# Antibody substitutions against a bacterial deaminase domain protein

The target is a bacterial CMP/dCMP-type deaminase domain-containing protein: MIYMNQEIKEKLMRLAMKEAAKATKRGNPPFGAVLTDMDGNLIAKDYNTTNSKTDPTAHAQMNLIRQVTKKLKSQNLSDYCLVSNAQDCSMCFDAAIKANIKNFIFGYAEDHTLTPKITVFEMNERCEQKANIETGILKEECQKQIEEARKIVK

The starting antibody Fv, with heavy (HC) and light (LC) chains each numbered sequentially: VH: EVQLVQSGAEVKKPGESLKISCKGSGYSFTNYQIGWVRQMPGKGLEWMGIINPYSGRTRYSPSFQGQVTISADKSITTAYLQWSSLKASDTAMYYCARYAPFYDEESTPLWGQGTLVTVSS VL: DIVMTQTPLSSPVTLGQPASISCRSSQSLELILRGSGLSWLQQRPGQPPRLLIYEASKRASGVPDRFSGSGAGTDFTLKISRVEAEDVGVYYCMQSKGYPITFGGGTKVEIK

Backbone model:
Amino acid sequence: MIYMNQEIKEKLMRLAMKEAAKATKRGNPPFGAVLTDMDGNLIAKDYNTTNSKTDPTAHAQMNLIRQVTKKLKSQNLSDYCLVSNAQDCSMCFDAAIKANIKNFIFGYAEDHTLTPKITVFEMNERCEQKANIETGILKEECQKQIEEARKIVK
Amino acid sequence: EVQLVQSGAEVKKPGESLKISCKGSGYSFTNYQIGWVRQMPGKGLEWMGIINPYSGRTRYSPSFQGQVTISADKSITTAYLQWSSLKASDTAMYYCARYAPFYDEESTPLWGQGTLVTVSS
Amino acid sequence: DIVMTQTPLSSPVTLGQPASISCRSSQSLELILRGSGLSWLQQRPGQPPRLLIYEASKRASGVPDRFSGSGAGTDFTLKISRVEAEDVGVYYCMQSKGYPITFGGGTKVEIK
Repeated sequence: MIYMNQEIKEKLMRLAMKEAAKATKRGNPPFGAVLTDMDGNLIAKDYNTTNSKTDPTAHAQMNLIRQVTKKLKSQNLSDYCLVSNAQDCSMCFDAAIKANIKNFIFGYAEDHTLTPKITVFEMNERCEQKANIETGILKEECQKQIEEARKIVK
Repeated sequence: EVQLVQSGAEVKKPGESLKISCKGSGYSFTNYQIGWVRQMPGKGLEWMGIINPYSGRTRYSPSFQGQVTISADKSITTAYLQWSSLKASDTAMYYCARYAPFYDEESTPLWGQGTLVTVSS
Repeated sequence: DIVMTQTPLSSPVTLGQPASISCRSSQSLELILRGSGLSWLQQRPGQPPRLLIYEASKRASGVPDRFSGSGAGTDFTLKISRVEAEDVGVYYCMQSKGYPITFGGGTKVEIK
């Protein structure tokens, strides 16, 4: 269960947005993520490197999971919450589920920009153990950030 | 200014109950966890436990689990440490400390001034 | 529990001379984000503890630069480059990587 108030969730989302800005500055899609414990203590952060690494799987969430599992020498991230400025794509959500992440916070969670167009909500409905998914944290700010960055990064 | 102000010294007899307080001011109380630390006379520091004042969730050191109760009242920005039945061995200085949940410039922990508890016949 | 072992127990020092305090942990204190979950506290006689160093090497606000922290993994050091009379007290290392939070046994710094 997430033990964070709205102010803490917004501060964490701003950190995810700061990672997204790093991605844009380096020519990547504008996506960033942070990992926290359930009380909101920051554990790790990362950003999208798909263009800079020529790797279609190098999403912010993928990079973050790989970083943390390697450092902790553990595949199990069940004690953590994943905070992203945008809804996870199907690859990232499945990867997070495989790492036992059960708690997700998204900023801008609209599905019309996903490729493939498979939502975390559709995937979560099919799971035996459902993840806790919260959306809309700084939604308008995240949307604006993504839209502005897409003008610069194709 | 950020402050943790603890309740005054207590002189008690074994078997009595006690609740001491730690009032936080100058910051958003529910954004930070409050821990309690015991220091027995002439001894070092012992972490007793911590509370998330937003949720009320506590974690206790194994040595103190079941020995004390940590609680908070966010409406008055106050954390509490409580004994149901004091022992002479509870004679000590008790500190509250504030822990930041974020990786930022803010130094942590921030300490209260201490509450001396004396338990004697 | 992460055990914190602090040496020496007592450090009598001539005014103006350096002091060095060692802290070892039973497990690595490395955090995923840069730094270590290791702090140094000072407790002057009759006063509450005071934060000196956090993340192994970062000085807290208002702490003089004669205090420095170093180390990584399981081995950490606090140095006082020139001990002053106001530095008398007990120094503790504290780990905040894991619960329960644990302290070293303390090092008493005194003027000889």

Every structure here is computed, and every outcome is a prediction from a modelled interface rather than a measurement.

## HC P101F / LC G37T

What happens when HC P101F and LC G37T enlarge two loop residues?

The mutant ranks far worse than the starting design, which remains the baseline. HC P101 in CDR-H3 grazes target D39, G40, N41 and L42, while LC G37 in CDR-L1 makes no lasting contact. The mutant cannot be placed reliably on the target. Crowding or altered loop shape could be responsible, through either substitution.

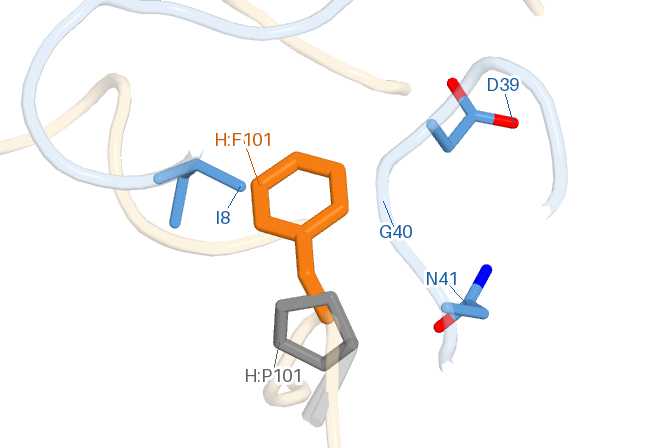
HC P101F beside target I8, D39, G40 and N41, with the old side chain gray, the new one orange and target residues blue. The close-ups each come from a single predicted structure, whose polar contacts are dashed; the text goes by what most predictions agree on, which may be fewer bonds.

## HC Y54Q

How does glutamine fare in place of tyrosine in HC Y54Q?

It brings a large predicted loss. HC Y54 in CDR-H2 lies against target Y3, M4 and N5, and without it no dependable arrangement emerges. A flexible, polar glutamine probably cannot replace the broad ring against this loop.

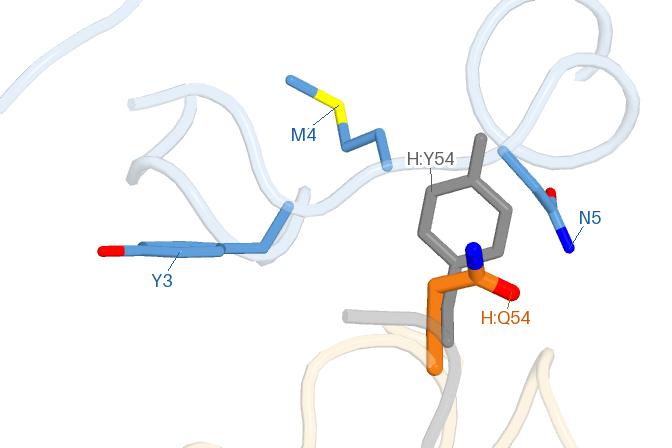
HC Y54Q beside target Y3, M4 and N5.

## HC F102E / LC L33I

What comes of pairing HC F102E with LC L33I?

The ranking is about level, and the baseline stays. HC F102 rests on target helix residues I8, K11 and L12, whereas the glutamate meets target N41, and HC Y103 takes up contact with target I8 and L12. LC I33 covers target L42, I43, A44 and K45 as leucine does, although LC I32 loses target A44.

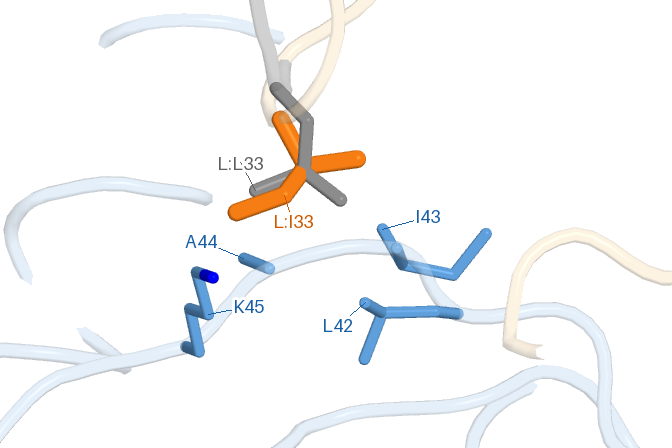
LC L33I beside target L42, I43, A44 and K45.

## HC F102E

What does HC F102E do alone?

The modelled interface deteriorates. A charge replaces the ring that covers target I8, K11 and L12, and the mutant's placement becomes uncertain. Since the same substitution breaks even alongside LC L33I, the isoleucine appears to offset its cost.

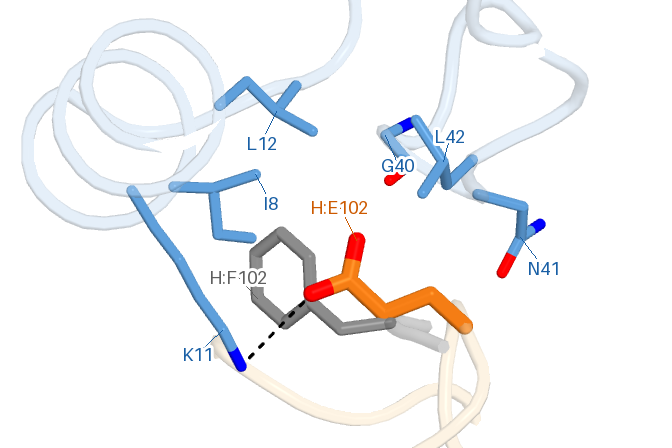
HC F102E with target I8, K11, L12, G40, N41 and L42.

## HC T30S

Does the methyl group removed by HC T30S matter?

The ranking hardly moves, and threonine is retained. HC T30 in CDR-H1 hydrogen bonds to target N5, which serine only brushes. That bond seems dispensable, perhaps because HC N31 also bonds to target N5.

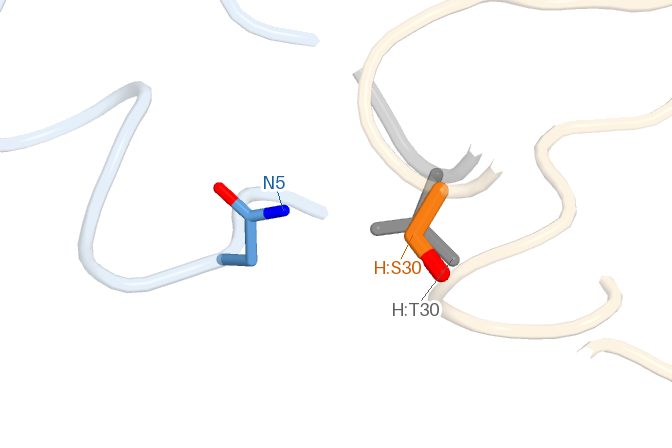
HC T30S beside target N5.

## LC R34G

What follows when LC R34G removes a long, charged side chain?

The result is a predicted gain, and this mutant becomes the baseline. Neither residue touches the target consistently, so direct contacts do not explain it. Glycine may let CDR-L1 settle into a more suitable shape.

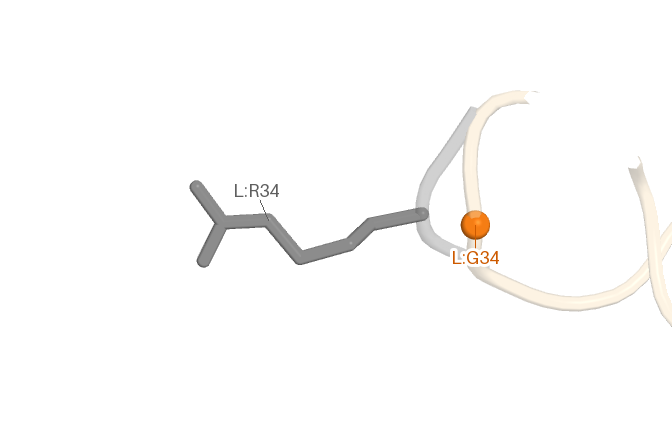
LC R34G, with no target residue near enough to draw.

## HC Q33H/R57N

How does the design respond to HC Q33H/R57N?

It ranks far worse. In the baseline, HC Q33 leans on target D39, while HC R57 forms a salt bridge with that aspartate and contacts target Y3. The mutant has no trustworthy pose. The shorter, neutral asparagine cannot form a salt bridge, a plausible cause, but the histidine may contribute too.

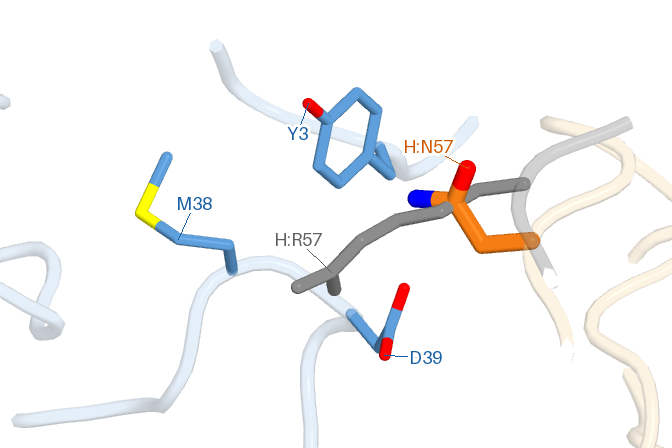
HC R57N beside target Y3, M38 and D39.

## LC L33F

What is the effect of an aromatic ring from LC L33F?

There is a predicted loss. LC L33 spans target L42, I43, A44 and K45, but phenylalanine retains only L42 and I43. The rigid ring seems to fit this strand less well than a smaller aliphatic side chain.

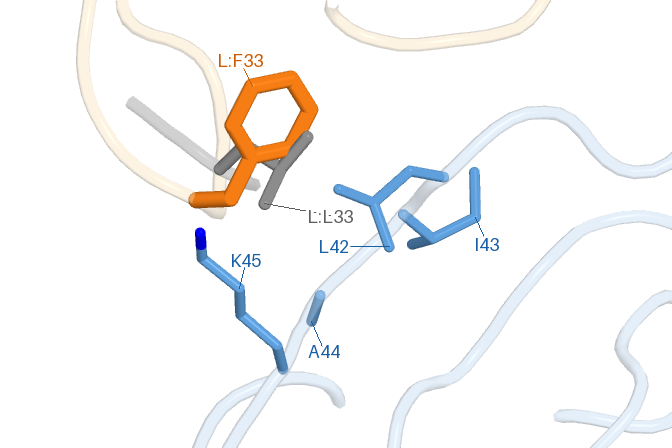
LC L33F beside target L42, I43, A44 and K45.

## HC F102K / LC L33I

Where does HC F102K together with LC L33I leave the design?

The modelled interface improves, and both substitutions join LC R34G in the baseline. HC F102 by now only skims target G40 and N41, whereas the lysine's backbone hydrogen bonds to target N41 and to the backbone of target L42. LC I33 keeps leucine's contacts and adds a backbone-to-backbone hydrogen bond with target I43. These bonds suggest better seating of the loops rather than charge pairing, though neither substitution is tested alone.

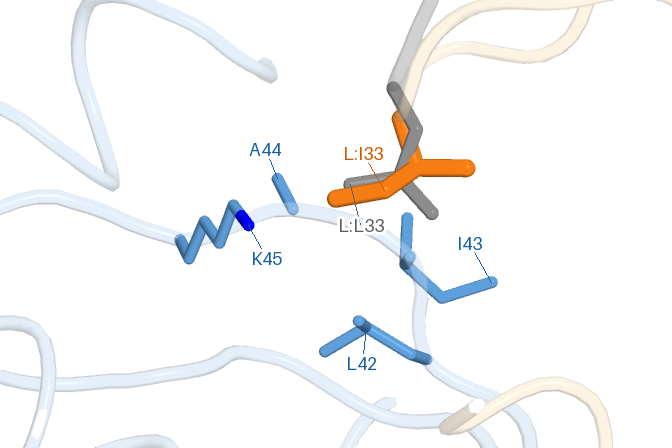
LC L33I against target L42, I43, A44 and K45.

## HC N31W/Y54T

What happens when HC N31W/Y54T adds one aromatic residue and removes another?

The predicted loss is large. HC N31 hydrogen bonds to target N5 and E7, and HC Y54 covers target Y3, M4 and N5; the mutant's contacts cannot be assigned with confidence. The earlier HC Y54Q result makes the missing tyrosine a likely cause, although tryptophan may also disrupt the polar contacts.

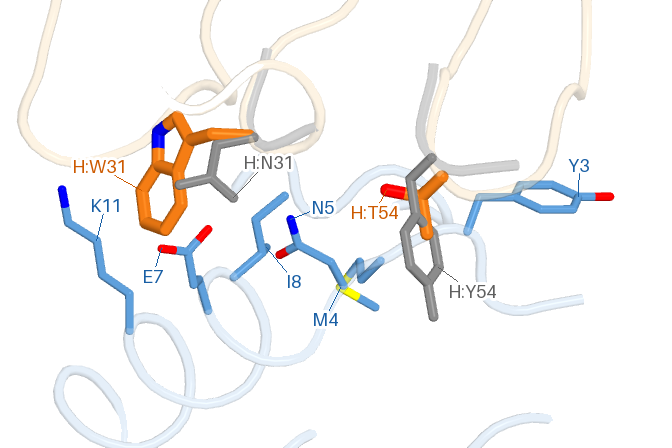
HC N31W/Y54T with target Y3, M4, N5, E7, I8 and K11.

## HC T30S / LC I32A

How do the smaller side chains of HC T30S and LC I32A fare together?

This mutant ranks far worse and lacks a reliable placement. LC I32 nestles among target I43, V68, K71 and L72, with a backbone hydrogen bond to K71. Because HC T30S is about neutral in an earlier background, suspicion falls on alanine, which is probably too short to fill this largely hydrophobic patch.

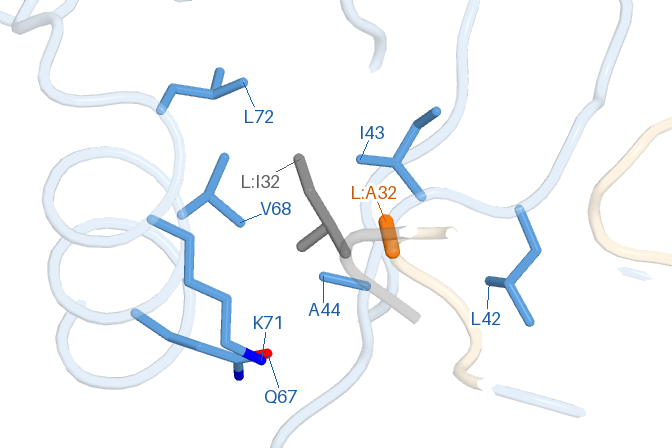
LC I32A, overlaid on the earlier design's pose, with target residues including I43, V68, K71 and L72.

## HC S55A

Does removing a hydroxyl through HC S55A make a difference?

The prediction is essentially unchanged, so serine stays. Both residues sit against target Y3, suggesting that this contact does not need the hydroxyl.

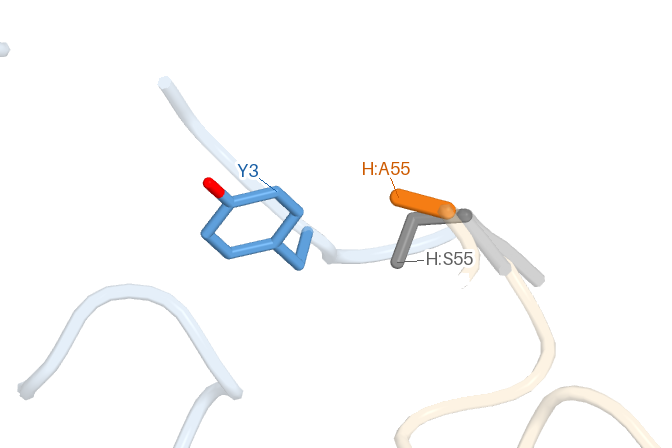
HC S55A beside target Y3.

## HC P53T / LC G37A

What results from replacing a proline and a glycine with HC P53T and LC G37A?

The mutant ranks better, and both substitutions enter the baseline. The contacts offer no explanation: neither position engages the target steadily, before or after. HC K102 even loses its backbone bond with target L42, and LC I32 loses target V68. A change in backbone preferences in either loop might be responsible.

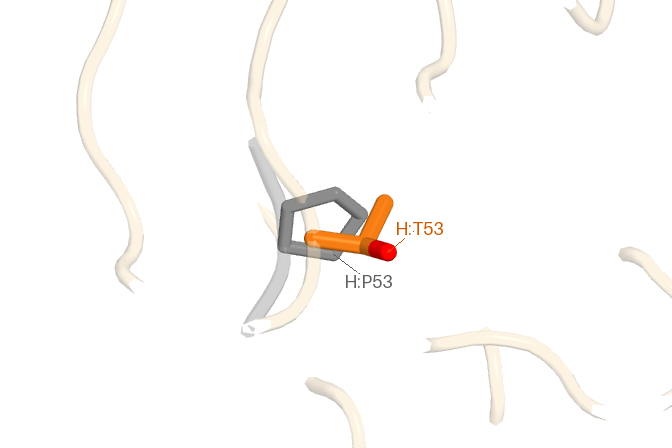
HC P53T, with no target residue within drawing distance.

## HC K102F / LC I33F

How do two phenylalanines, HC K102F and LC I33F, compare with the baseline?

The modelled interface deteriorates sharply. HC K102 contacts and hydrogen bonds to target N41, but phenylalanine there finds no steady partner, and HC Y103 loses target I8. LC F33 still spans target L42 to K45 but lacks the backbone bond with target I43. New contacts, HC N31 with target E7 and LC I32 with target Q67, evidently do not compensate. The result agrees with the earlier LC L33F loss, though both substitutions may matter.

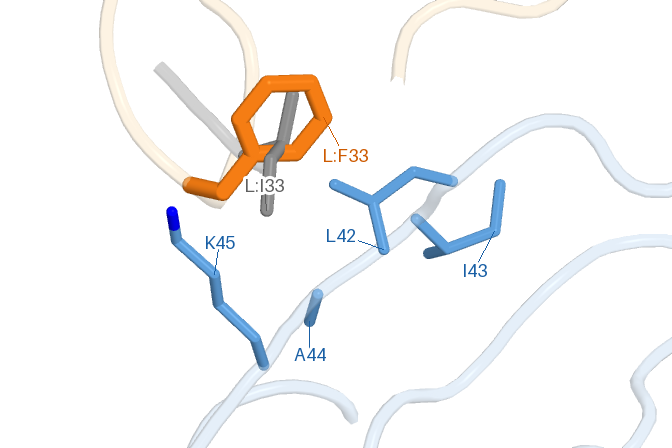
LC I33F beside target L42, I43, A44 and K45.

## HC S28H / LC I32Y

What do the larger side chains of HC S28H and LC I32Y bring?

They bring a large predicted loss. Histidine lies against and hydrogen bonds to target E7, which serine scarcely reaches. Tyrosine still touches target K71, adds A44 and hydrogen bonds to Q67, but gives up target I43, L72 and the backbone bond to K71. Its neighbor LC I33 loses target K45 and the backbone bond with target I43. The tyrosine may displace CDR-L1, outweighing the new polar contacts, although its effect is not isolated.

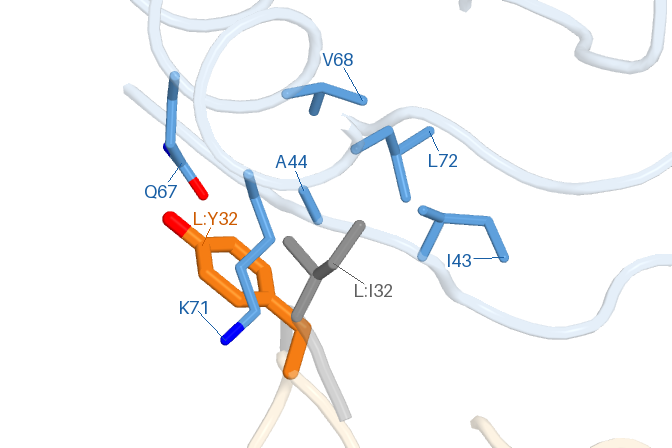
LC I32Y with target I43, A44, Q67, V68, K71 and L72.

## What the target wants from a binder

The best design carries HC P53T/F102K and LC L33I/R34G/G37A. It ranks far better than the start, with a confidently modelled interface.

Its sequence is: VH: EVQLVQSGAEVKKPGESLKISCKGSGYSFTNYQIGWVRQMPGKGLEWMGIINTYSGRTRYSPSFQGQVTISADKSITTAYLQWSSLKASDTAMYYCARYAPKYDEESTPLWGQGTLVTVSS VL: DIVMTQTPLSSPVTLGQPASISCRSSQSLELIIGGSALSWLQQRPGQPPRLLIYEASKRASGVPDRFSGSGAGTDFTLKISRVEAEDVGVYYCMQSKGYPITFGGGTKVEIK

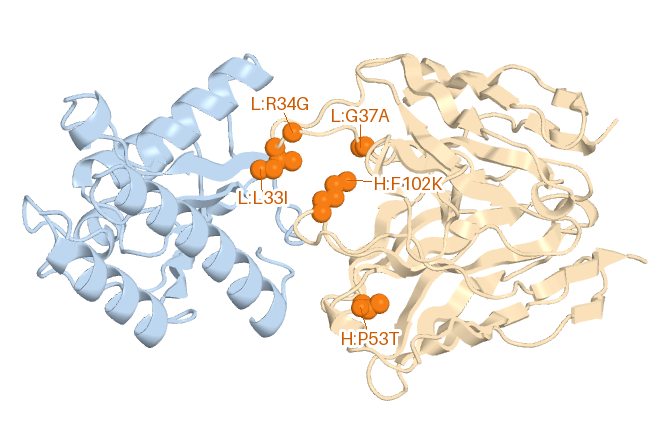
The whole final complex, with the target pale blue, the binder pale orange and side chains that differ from the start as orange spheres.

Near the target's N terminus, the predictions favor tyrosine at HC 54 against target Y3, M4 and N5. Polar neighbors surround it: HC N31 bonds to target N5 and E7, and HC N52 to target D39 and the Y3 backbone. HC 30 tolerates serine and HC 55 alanine.

In the middle, the favored design places the HC Y103 ring on target I8, K11, L12, L15 and L42, while HC K102 offers its backbone to target N41. Along the target's strand and adjoining helix, the predictions favor branched aliphatic residues: LC I32 against target I43, K71 and L72, and LC I33 along target L42 to K45, with a backbone bond to I43. Away from direct contact, they prefer glycine at LC 34 and the pairing of HC T53 with LC A37.

The predictions argue against removing the HC Y54 ring, placing phenylalanine at LC 33, or introducing HC F102E alone. On the weaker evidence of paired substitutions, they also discourage shrinking or enlarging LC I32, adding bulk at HC 101, and replacing HC Q33 and R57 together.